The starting design is an 88-residue minibinder that lays its strands across helices and a loop of an HD domain-containing protein from the Terrabacteria group. All structures and outcomes here are computed, not measured, and real binding may differ.

Target sequence: MQSRSDTLTGMSAHETHPPLHLDSFEAPRTPAAVAALSLATQYHSPAILNHVVRSWLWAEAFAVIEGRQDIDHELLYVSAVLHDIGLAPEFDNVFRSYEEAGGHVAVALTRGAGWDERRGTRALEVIVRHNWPSVDPAVDVEGYLLEIATGLDISGARSDALPEPFLREVLEAHPRLDLATEFGSGVVDQAARKPHTAAHRLVEGGVVRKLEQNPLG

Starting binder: SEFEKIMEKEKEKAKEYIEKNKDKIEKVNMTEEEDKFSVAIIYKEKGKDMRNVVYIEIDKKTETLTIIVIYGGKLKLKEFTLEDLKKR

Co-folded model of the target and the binder:
């Protein structure tokens, strides 16, 4: 017996980190974080609100699993919570990609909460980049984390990188509700009106199908 | 171009507004690039968790002016296209 040695079957990605539980992650309670959540709660349906909160939790979990340090956690939270605010009808626009519109909302909100210009611009960058095909973590670690986190929540990409009990716990606390319909129809509308934006690329790449087939539900 | 003339006019309006309202303003963050002008006007007066803010961005590439207002904790965004700006 024992071609199975537990100590020798580990890969380089088989690392020690604290077990992931929902209560391991605490939302910042700074003026910017409180304002961001208040805005998201006011303007999003429950399904979209849950989506942006889950996106934050996924991003933080990926940071732990990947052993990433030097994360601006307040920036990440604010960016995650606001990343889809441009889909809300009150923040819709004619020309900009919806994530660019949401990014400008984040700039104004964070400057009102006392952030300096550079940190406000970081929020814009993180939000805009979450819809890029990929983000280099050596250049923008918060943008990278949000991009892969939203990818997980929308399409199920990388769901096997997080512990299944953690996925279940987060989904129980923040259920998906009618996300596939609500987010799908919002992105389809954006794509039809603004064919040169990320929304159009997402629809052409099958985001509606991916939402429907997402193993997370 | 027609938008560049409008852009310069709107920049001057923003600067004039700031000068006339200096006593109400805590800070102005202004950035000017070749194709973009932005300004955040942060007021001394506070709302619930943050100061009142007016943010203005003029983007030559998209030919738009964006105004975001935070007042009393409520946020409003308006976007003006070249066509909208010709009516002003």
């Amino acid at each position: 017996m024992q071609s199975r040695s537990d100590t020798l079957t580990g890969m380089s990605a088989h690392e020690t980190h604290p077990p992931l539980h929902l209560d391991s992650f605490e939302a910042p309670r700074t003026p910017a974080a409180v304002a961001a959540l208040s805005l998201a709660t006011q303007y999003h349906s429950p399904a979209i609100l849950n989506h942006v909160v889950r996106s934050w939790l996924w991003a933080e979990a990926f940071a732990v699993i990947e052993g990433r340090q030097d994360i601006d956690h307040e920036l990440l939270y604010v960016s995650a919570v606001l990343h889809d605010i441009g889909l809300a009808p009150e923040f819709d626009n004619v020309f900009r990609s919806y994530e660019e519109a949401g990014g400008h909302v984040a700039v104004a909100l964070t400057r009102g909460a006392g952030w300096d210009e550079r940190r406000g611009t970081r929020a814009l960058e993180v939000i805009v980049r979450h819809n890029w095909p990929s983000v280099d973590p050596a250049v923008d670690v918060e943008g990278y984390l949000l991009e892969i986190a939203t990818g997980l929540d929308i399409s199920g990409a990388r769901s096997d990188a997080l512990p299944e009990p953690f996925l279940r716990e987060v989904l129980e606390a923040h259920p998906r509700l009618d996300l596939a319909t609500e987010f799908g129809s919002g992105v389809v509308d954006q794509a039809a009106r603004k064919p040169h934006t990320a929304a159009h690329r997402l629809v052409e790449g099958g985001v509606v199908r991916k939402l429907e087939q997402n193993p997370l539900g | 171009s027609e938008f560049e003339k409008i852009m310069e006019k709107e920049k001057e309006k923003a600067k004039e507004y700031i000068e006339k309202n200096k006593d109400k303003i805590e800070k102005v963050n202004m950035t000017e690039e070749e194709d973009k002008f932005s300004v955040a006007i942060i007021y001394k007066e506070k709302g619930k968790d943050m100061r009142n803010v007016v943010y203005i961005e003029i983007d030559k590439k998209t030919e738009t002016l964006t105004i975001i207002v935070i007042y009393g904790g409520k946020l409003k965004l308006k976007e003006f296209t070249l066509e909208d700006l010709k009516k002003r």

The binder's Tyr55, Ile68 and Ile70 rest on the target helix spanning His104 to Leu109. Binder Leu75 nestles against target Leu39, Phe91 and Val105, and binder Met50 against target Ala35 and Leu109. The binder's Glu57, Thr64, Thr66 and Glu79 make polar contacts with target Arg96.

Each step mutates the baseline, the best design so far. Residues belong to the binder unless marked as the target's.

## Step 1

Does Ala40Asp/Thr64Ile/Ile68Trp make binding tighter, looser or the same?

Prediction: Much looser. Ile68 sits against target His104, Val105 and Ala108, where tryptophan may be too bulky, and isoleucine cannot reproduce Thr64's hydrogen bond to target Arg96. The variant cannot be placed reliably, so these explanations are tentative.

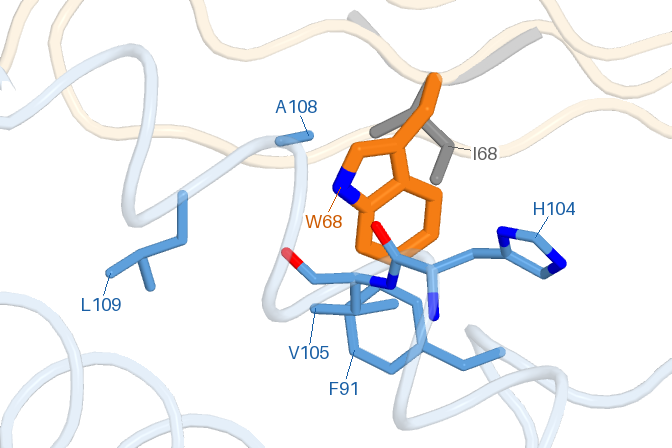
Ile68Trp overlaid on the baseline pose near target His104, Val105 and Ala108, with the old side chain gray, the new one orange and target residues blue. Dashes in these pictures mark polar contacts in a single prediction; the text goes by what most predictions agree on, which may be fewer bonds.

## Step 2

Does Thr31Lys/Ala40Arg/Ile70Val damage the interface?

Prediction: Yes, binding likely suffers greatly. In the baseline, Thr31 hydrogen-bonds to target Glu117 and Ala40 lies against target Arg111. Arg40 could repel that arginine, while Val70 offers the helix less surface, but no dependable pose emerges to confirm either idea.

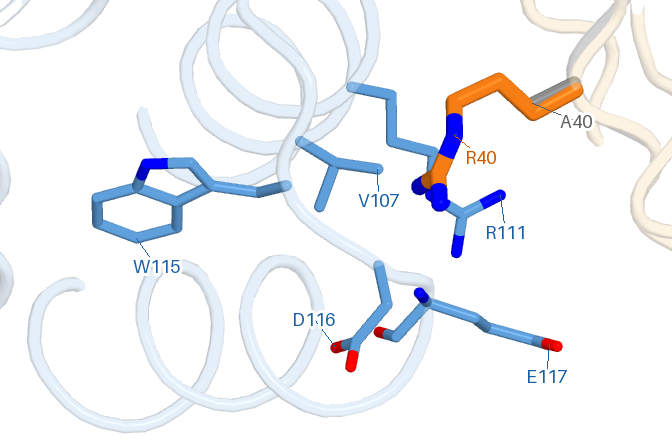
Ala40Arg overlaid on the baseline pose near target Val107, Arg111 and Glu117.

## Step 3

How would binding shift with Ala40Leu/Asp49Val/Ile70Ala?

Prediction: It would likely weaken sharply. The binder's position becomes uncertain. Asp49 only grazed target Val34, so likelier causes are crowding at position 40 or losing Ile70's contact with target Ala108 and Leu109.

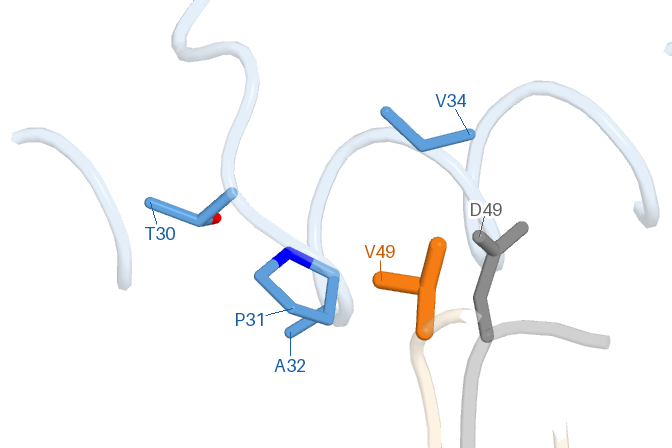
Asp49Val overlaid on the baseline pose near target Pro31 and Val34.

## Step 4

Is Asn29His/Ile68Ser/Leu75Trp beneficial, detrimental or neutral?

Prediction: Strongly detrimental. No convincing bound arrangement appears. Serine strips nonpolar surface from position 68, and tryptophan may overfill Leu75's place among target Leu39, Phe91 and Val105. The starting design remains the baseline.

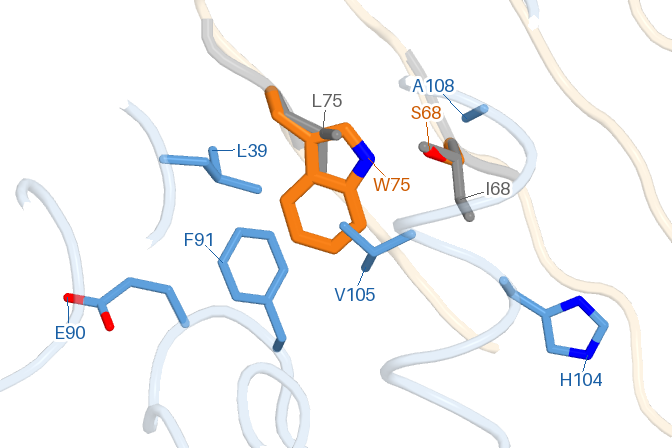
Leu75Trp and Ile68Ser overlaid on the baseline pose near target Leu39, Phe91, His104 and Val105.

## Step 5

What is the verdict on Asn29Ser/Asp49Asn/Ile70Tyr: tighter, looser or the same?

Prediction: Much tighter. Ser29 hydrogen-bonds to target Arg111, which Asn29 only brushed. Asn49 and Met50 now meet target Pro31, and Tyr55 reaches target His104. Tyr70 makes lighter contact than isoleucine did, so the gain may come from the surrounding fit, though no single mutation can be credited. All three enter the baseline.

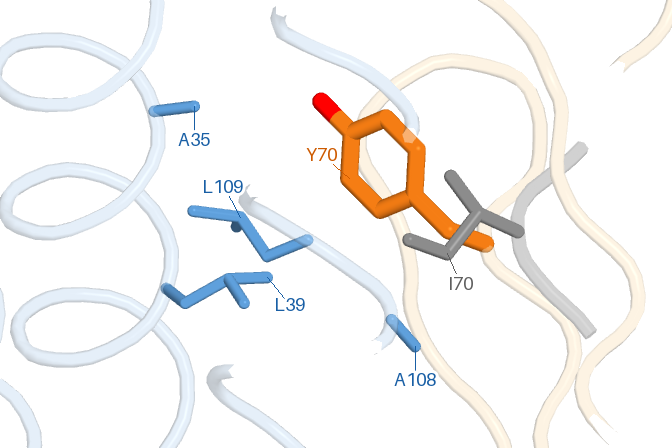
Ile70Tyr beside target Ala35, Leu39, Ala108 and Leu109.

## Step 6

Would Arg51Lys/Thr66Asn harm the interface?

Prediction: No, it likely benefits binding. Lys51 keeps the backbone hydrogen bond to target Gly112. Thr66 had been skimming target Arg96, whereas the longer amide of Asn66 hydrogen-bonds to target Asn93. Tyr55 takes over from Glu57 in hydrogen-bonding to target His104, and Leu77 and Glu79 gain contact with target Phe91 and Val94, respectively. Both mutations are kept.

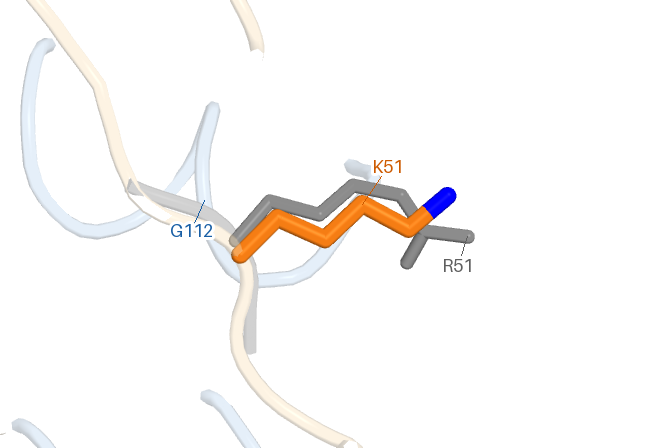
Arg51Lys beside target Gly112.

## Step 7

How would binding change if the binder took on Lys27Asp/Glu57Phe?

Prediction: It would probably strengthen. Lys27 held a positive charge near target Arg111, and Asp27 turns that repulsion into a salt bridge. Phe57 gives up a salt bridge to target Arg96 but lays its ring against target Arg96 and His104. Thr62 and Thr64 gain hydrogen bonds to that arginine, perhaps offsetting lost backbone bonds to target Gln42 and Tyr43. The pair joins the baseline.

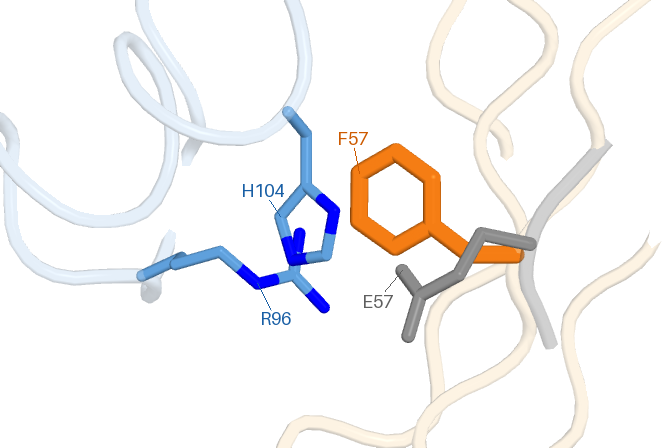
Glu57Phe beside target Arg96 and His104.

## Step 8

Which label fits Val53Trp/Tyr55Glu: beneficial, detrimental or neutral?

Prediction: Strongly detrimental. Tyr55 covers target His104, Val107 and Ala108, a largely nonpolar patch that probably suits glutamate poorly. Val53 made only glancing contact, yet tryptophan may not fit there. With the variant's placement unresolved, the cause is uncertain.

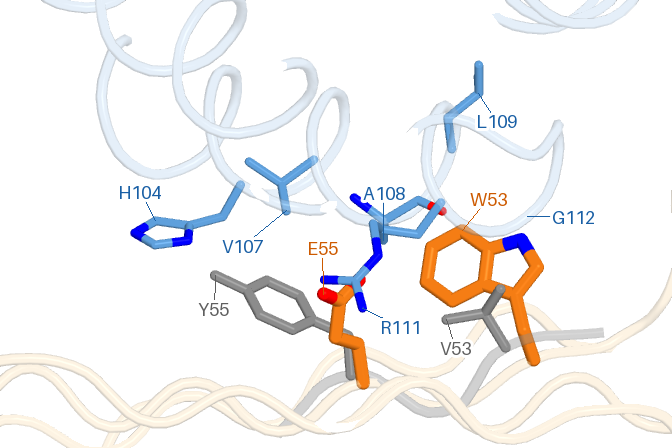
Tyr55Glu and Val53Trp with target His104, Val107, Ala108 and Gly112.

## Step 9

Is binding tighter, looser or the same with Phe57Tyr/Thr64Ser?

Prediction: About the same. Tyr57 keeps a ring against target Arg96 and His104. Ser64 loses contact with target Phe95, but its hydroxyl still bonds to target Arg96. Despite a new salt bridge from Lys61 to target Glu100, there is no clear gain, and the baseline stays.

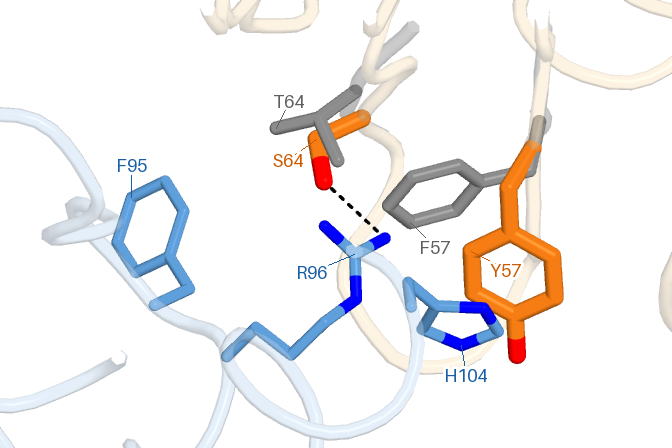
Phe57Tyr and Thr64Ser beside target Phe95, Arg96 and His104.

## Step 10

Is the interface damaged by Ile42Trp/Met50Thr?

Prediction: Yes, binding likely suffers badly. Ile42 leaned on target Arg111, and Met50 spanned target Pro31, Ala35, Gly112 and Ala113. The binder now sits differently, with Trp42 at target Asp189, Ala192 and Arg193, and Thr50 at target Thr181 and Glu182. Extra bulk at 42 or shorter reach at 50 may spoil the original fit.

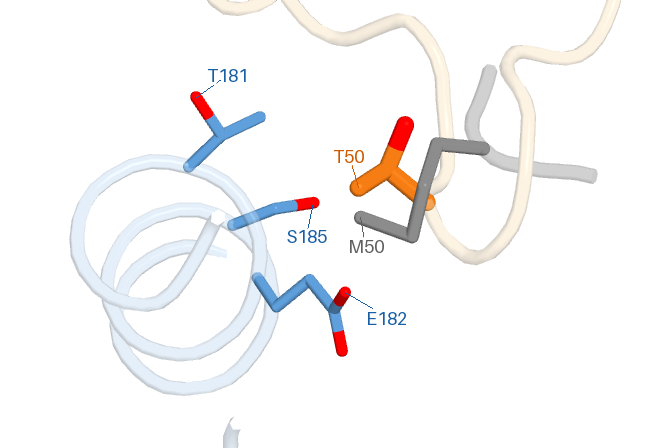
Met50Thr near target Thr181, Glu182 and Ser185, with the old binder overlaid on the new pose.

## Step 11

What would Ser29Tyr/Asn66His do to binding?

Prediction: It would likely weaken it greatly. The binder shifts, and position 29 trades its hydrogen bond to target Arg111 for contact with target Ala192 and Arg193, suggesting that a ring does not fit the old site. Asp27's salt bridge goes, as does Met50's hold on target Pro31 and Ala35. Position 66, already marginal in the baseline, has no lasting partner.

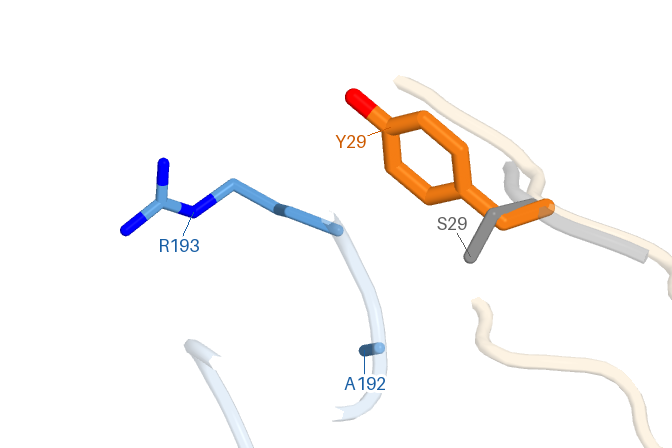
Ser29Tyr near target Ala192 and Arg193, with the old binder overlaid on the new pose.

## Step 12

Does Met50Asn/Leu77Tyr count as beneficial, detrimental or neutral?

Prediction: Detrimental. Tyr77 meets target Phe91 as leucine did, but the shorter, polar Asn50 leaves methionine's nonpolar patch and merely grazes target Gly112. That loss probably outweighs new contacts made by Tyr70 and Thr81.

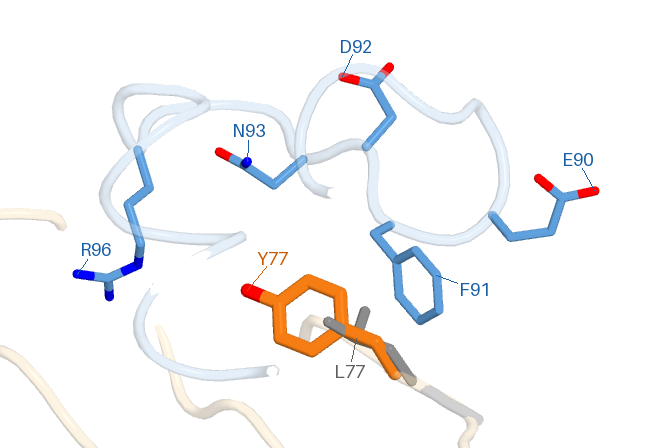
Leu77Tyr beside target Phe91, Asn93 and Arg96.

## Step 13

Does Tyr70Pro/Leu75Phe leave binding tighter, looser or the same?

Prediction: Much looser. Tyr70 touches the target only lightly, but proline lacks a backbone NH and could distort its strand. Phenylalanine may also fit poorly where Leu75 meets target Leu39, Phe91, Val105 and Leu109. The modelled complex is too uncertain to distinguish these effects.

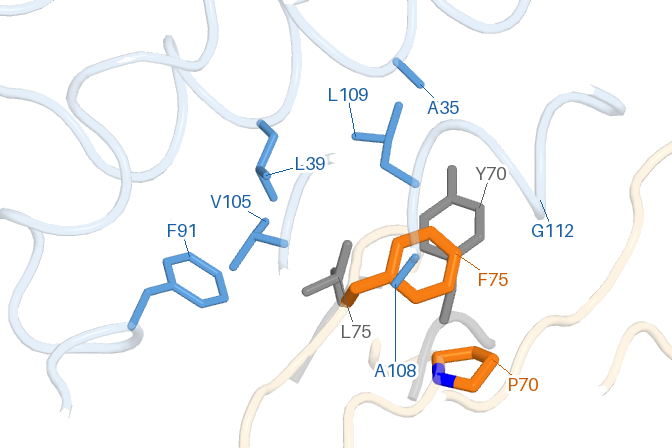
Leu75Phe and Tyr70Pro overlaid on the baseline pose near target Ala35, Leu39, Phe91 and Leu109.

## Step 14

Does Ile42Ala/Tyr55His/Glu79Lys hurt the interface?

Prediction: Yes, binding likely suffers severely. Ala42 scarcely reaches target Arg111, where isoleucine rested. Lys79 bonds to the target backbone at Asp92 instead of Val94, while His55 keeps tyrosine's partners. Thr62's bond to target Arg96 and Leu75's contact with target Val105 also disappear, so several losses may add up.

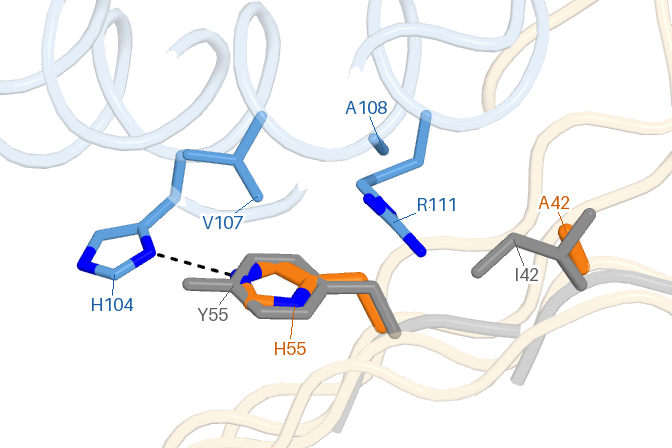
Tyr55His and Ile42Ala beside target His104, Val107, Ala108 and Arg111.

## Step 15

How would binding respond to Lys51Glu/Thr64Val/Ile68Ala?

Prediction: It would probably weaken a great deal. Glu51 preserves the backbone bond to target Gly112, which points to the other mutations. Val64 still touches target Phe95 but has no hydroxyl for target Arg96. Ala68 loses target His104 and Val105 and hardly reaches target Ala108.

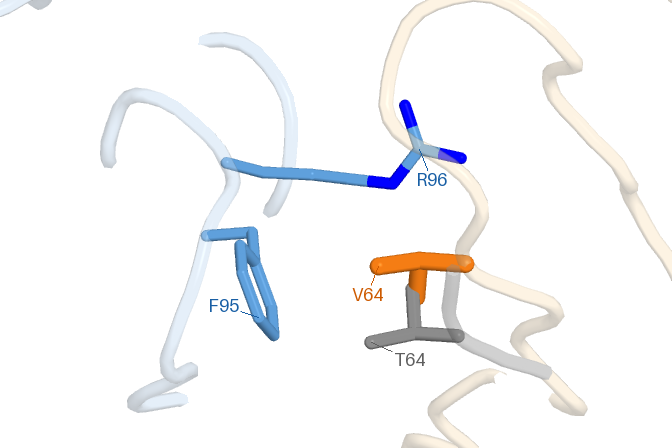
Thr64Val beside target Phe95 and Arg96.

## Step 16

Which describes Thr31Glu/Leu77Gln: beneficial, detrimental or neutral?

Prediction: Neutral. Position 31 loses only a faint contact with target Glu117. Gln77 stays against target Phe91 and adds hydrogen bonds to its backbone and to target Asn93, which may only repay the cost of shedding water. Neither mutation is kept.

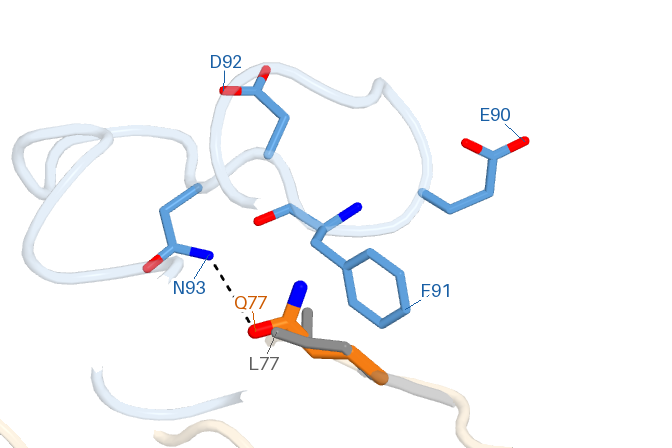
Leu77Gln beside target Phe91 and Asn93.

## What does this target want?

The best design comes from step 7 and carries Lys27Asp/Asn29Ser/Asp49Asn/Arg51Lys/Glu57Phe/Thr66Asn/Ile70Tyr. It is predicted to bind far better than the start, with a confidently modelled interface.

Final binder: SEFEKIMEKEKEKAKEYIEKNKDKIEDVSMTEEEDKFSVAIIYKEKGKNMKNVVYIFIDKKTETLNIIVYYGGKLKLKEFTLEDLKKR

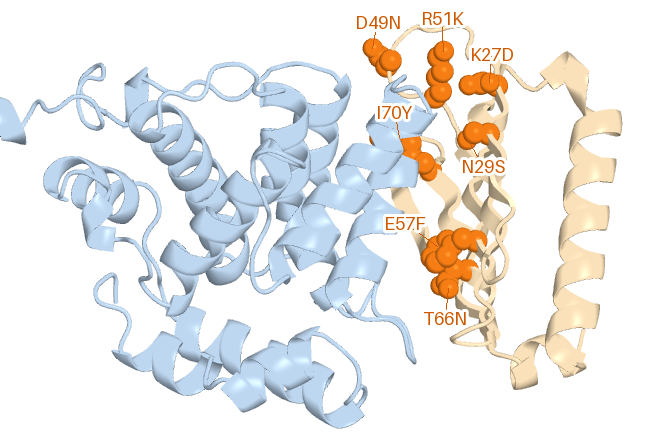
The final complex, with the target pale blue, the binder pale orange and side chains that differ from the start as orange spheres.

Because mutations always came in groups, the preferences at individual positions are inferences.

At the centre, the predictions favor medium-sized aliphatic side chains, Ile68 and Leu75, around target Val105, with Tyr55 covering target His104, Val107 and Ala108. They also favor the long, nonpolar Met50 near target Pro31 and Ala35, beside a backbone bond from position 51 to target Gly112.

Around target Arg111, they favor an acidic Asp27, a small hydrogen-bonding Ser29 and a nonpolar Ile42. Around target Arg96, they favor an aromatic ring at 57 and hydroxyls at 62 and 64, with Asp59 supplying a salt bridge. Leu77, Glu79 and Thr81 line the neighbouring target loop, where glutamine also appears acceptable at 77.

The predictions argue against enlarging Ala40 or Leu75, making Ile42 or Ile68 much larger or smaller, shortening Met50 and removing the hydroxyl at 64. Rings at 29, glutamate or histidine at 55, and small residues or proline at 70 likewise appear only in designs expected to bind much more weakly.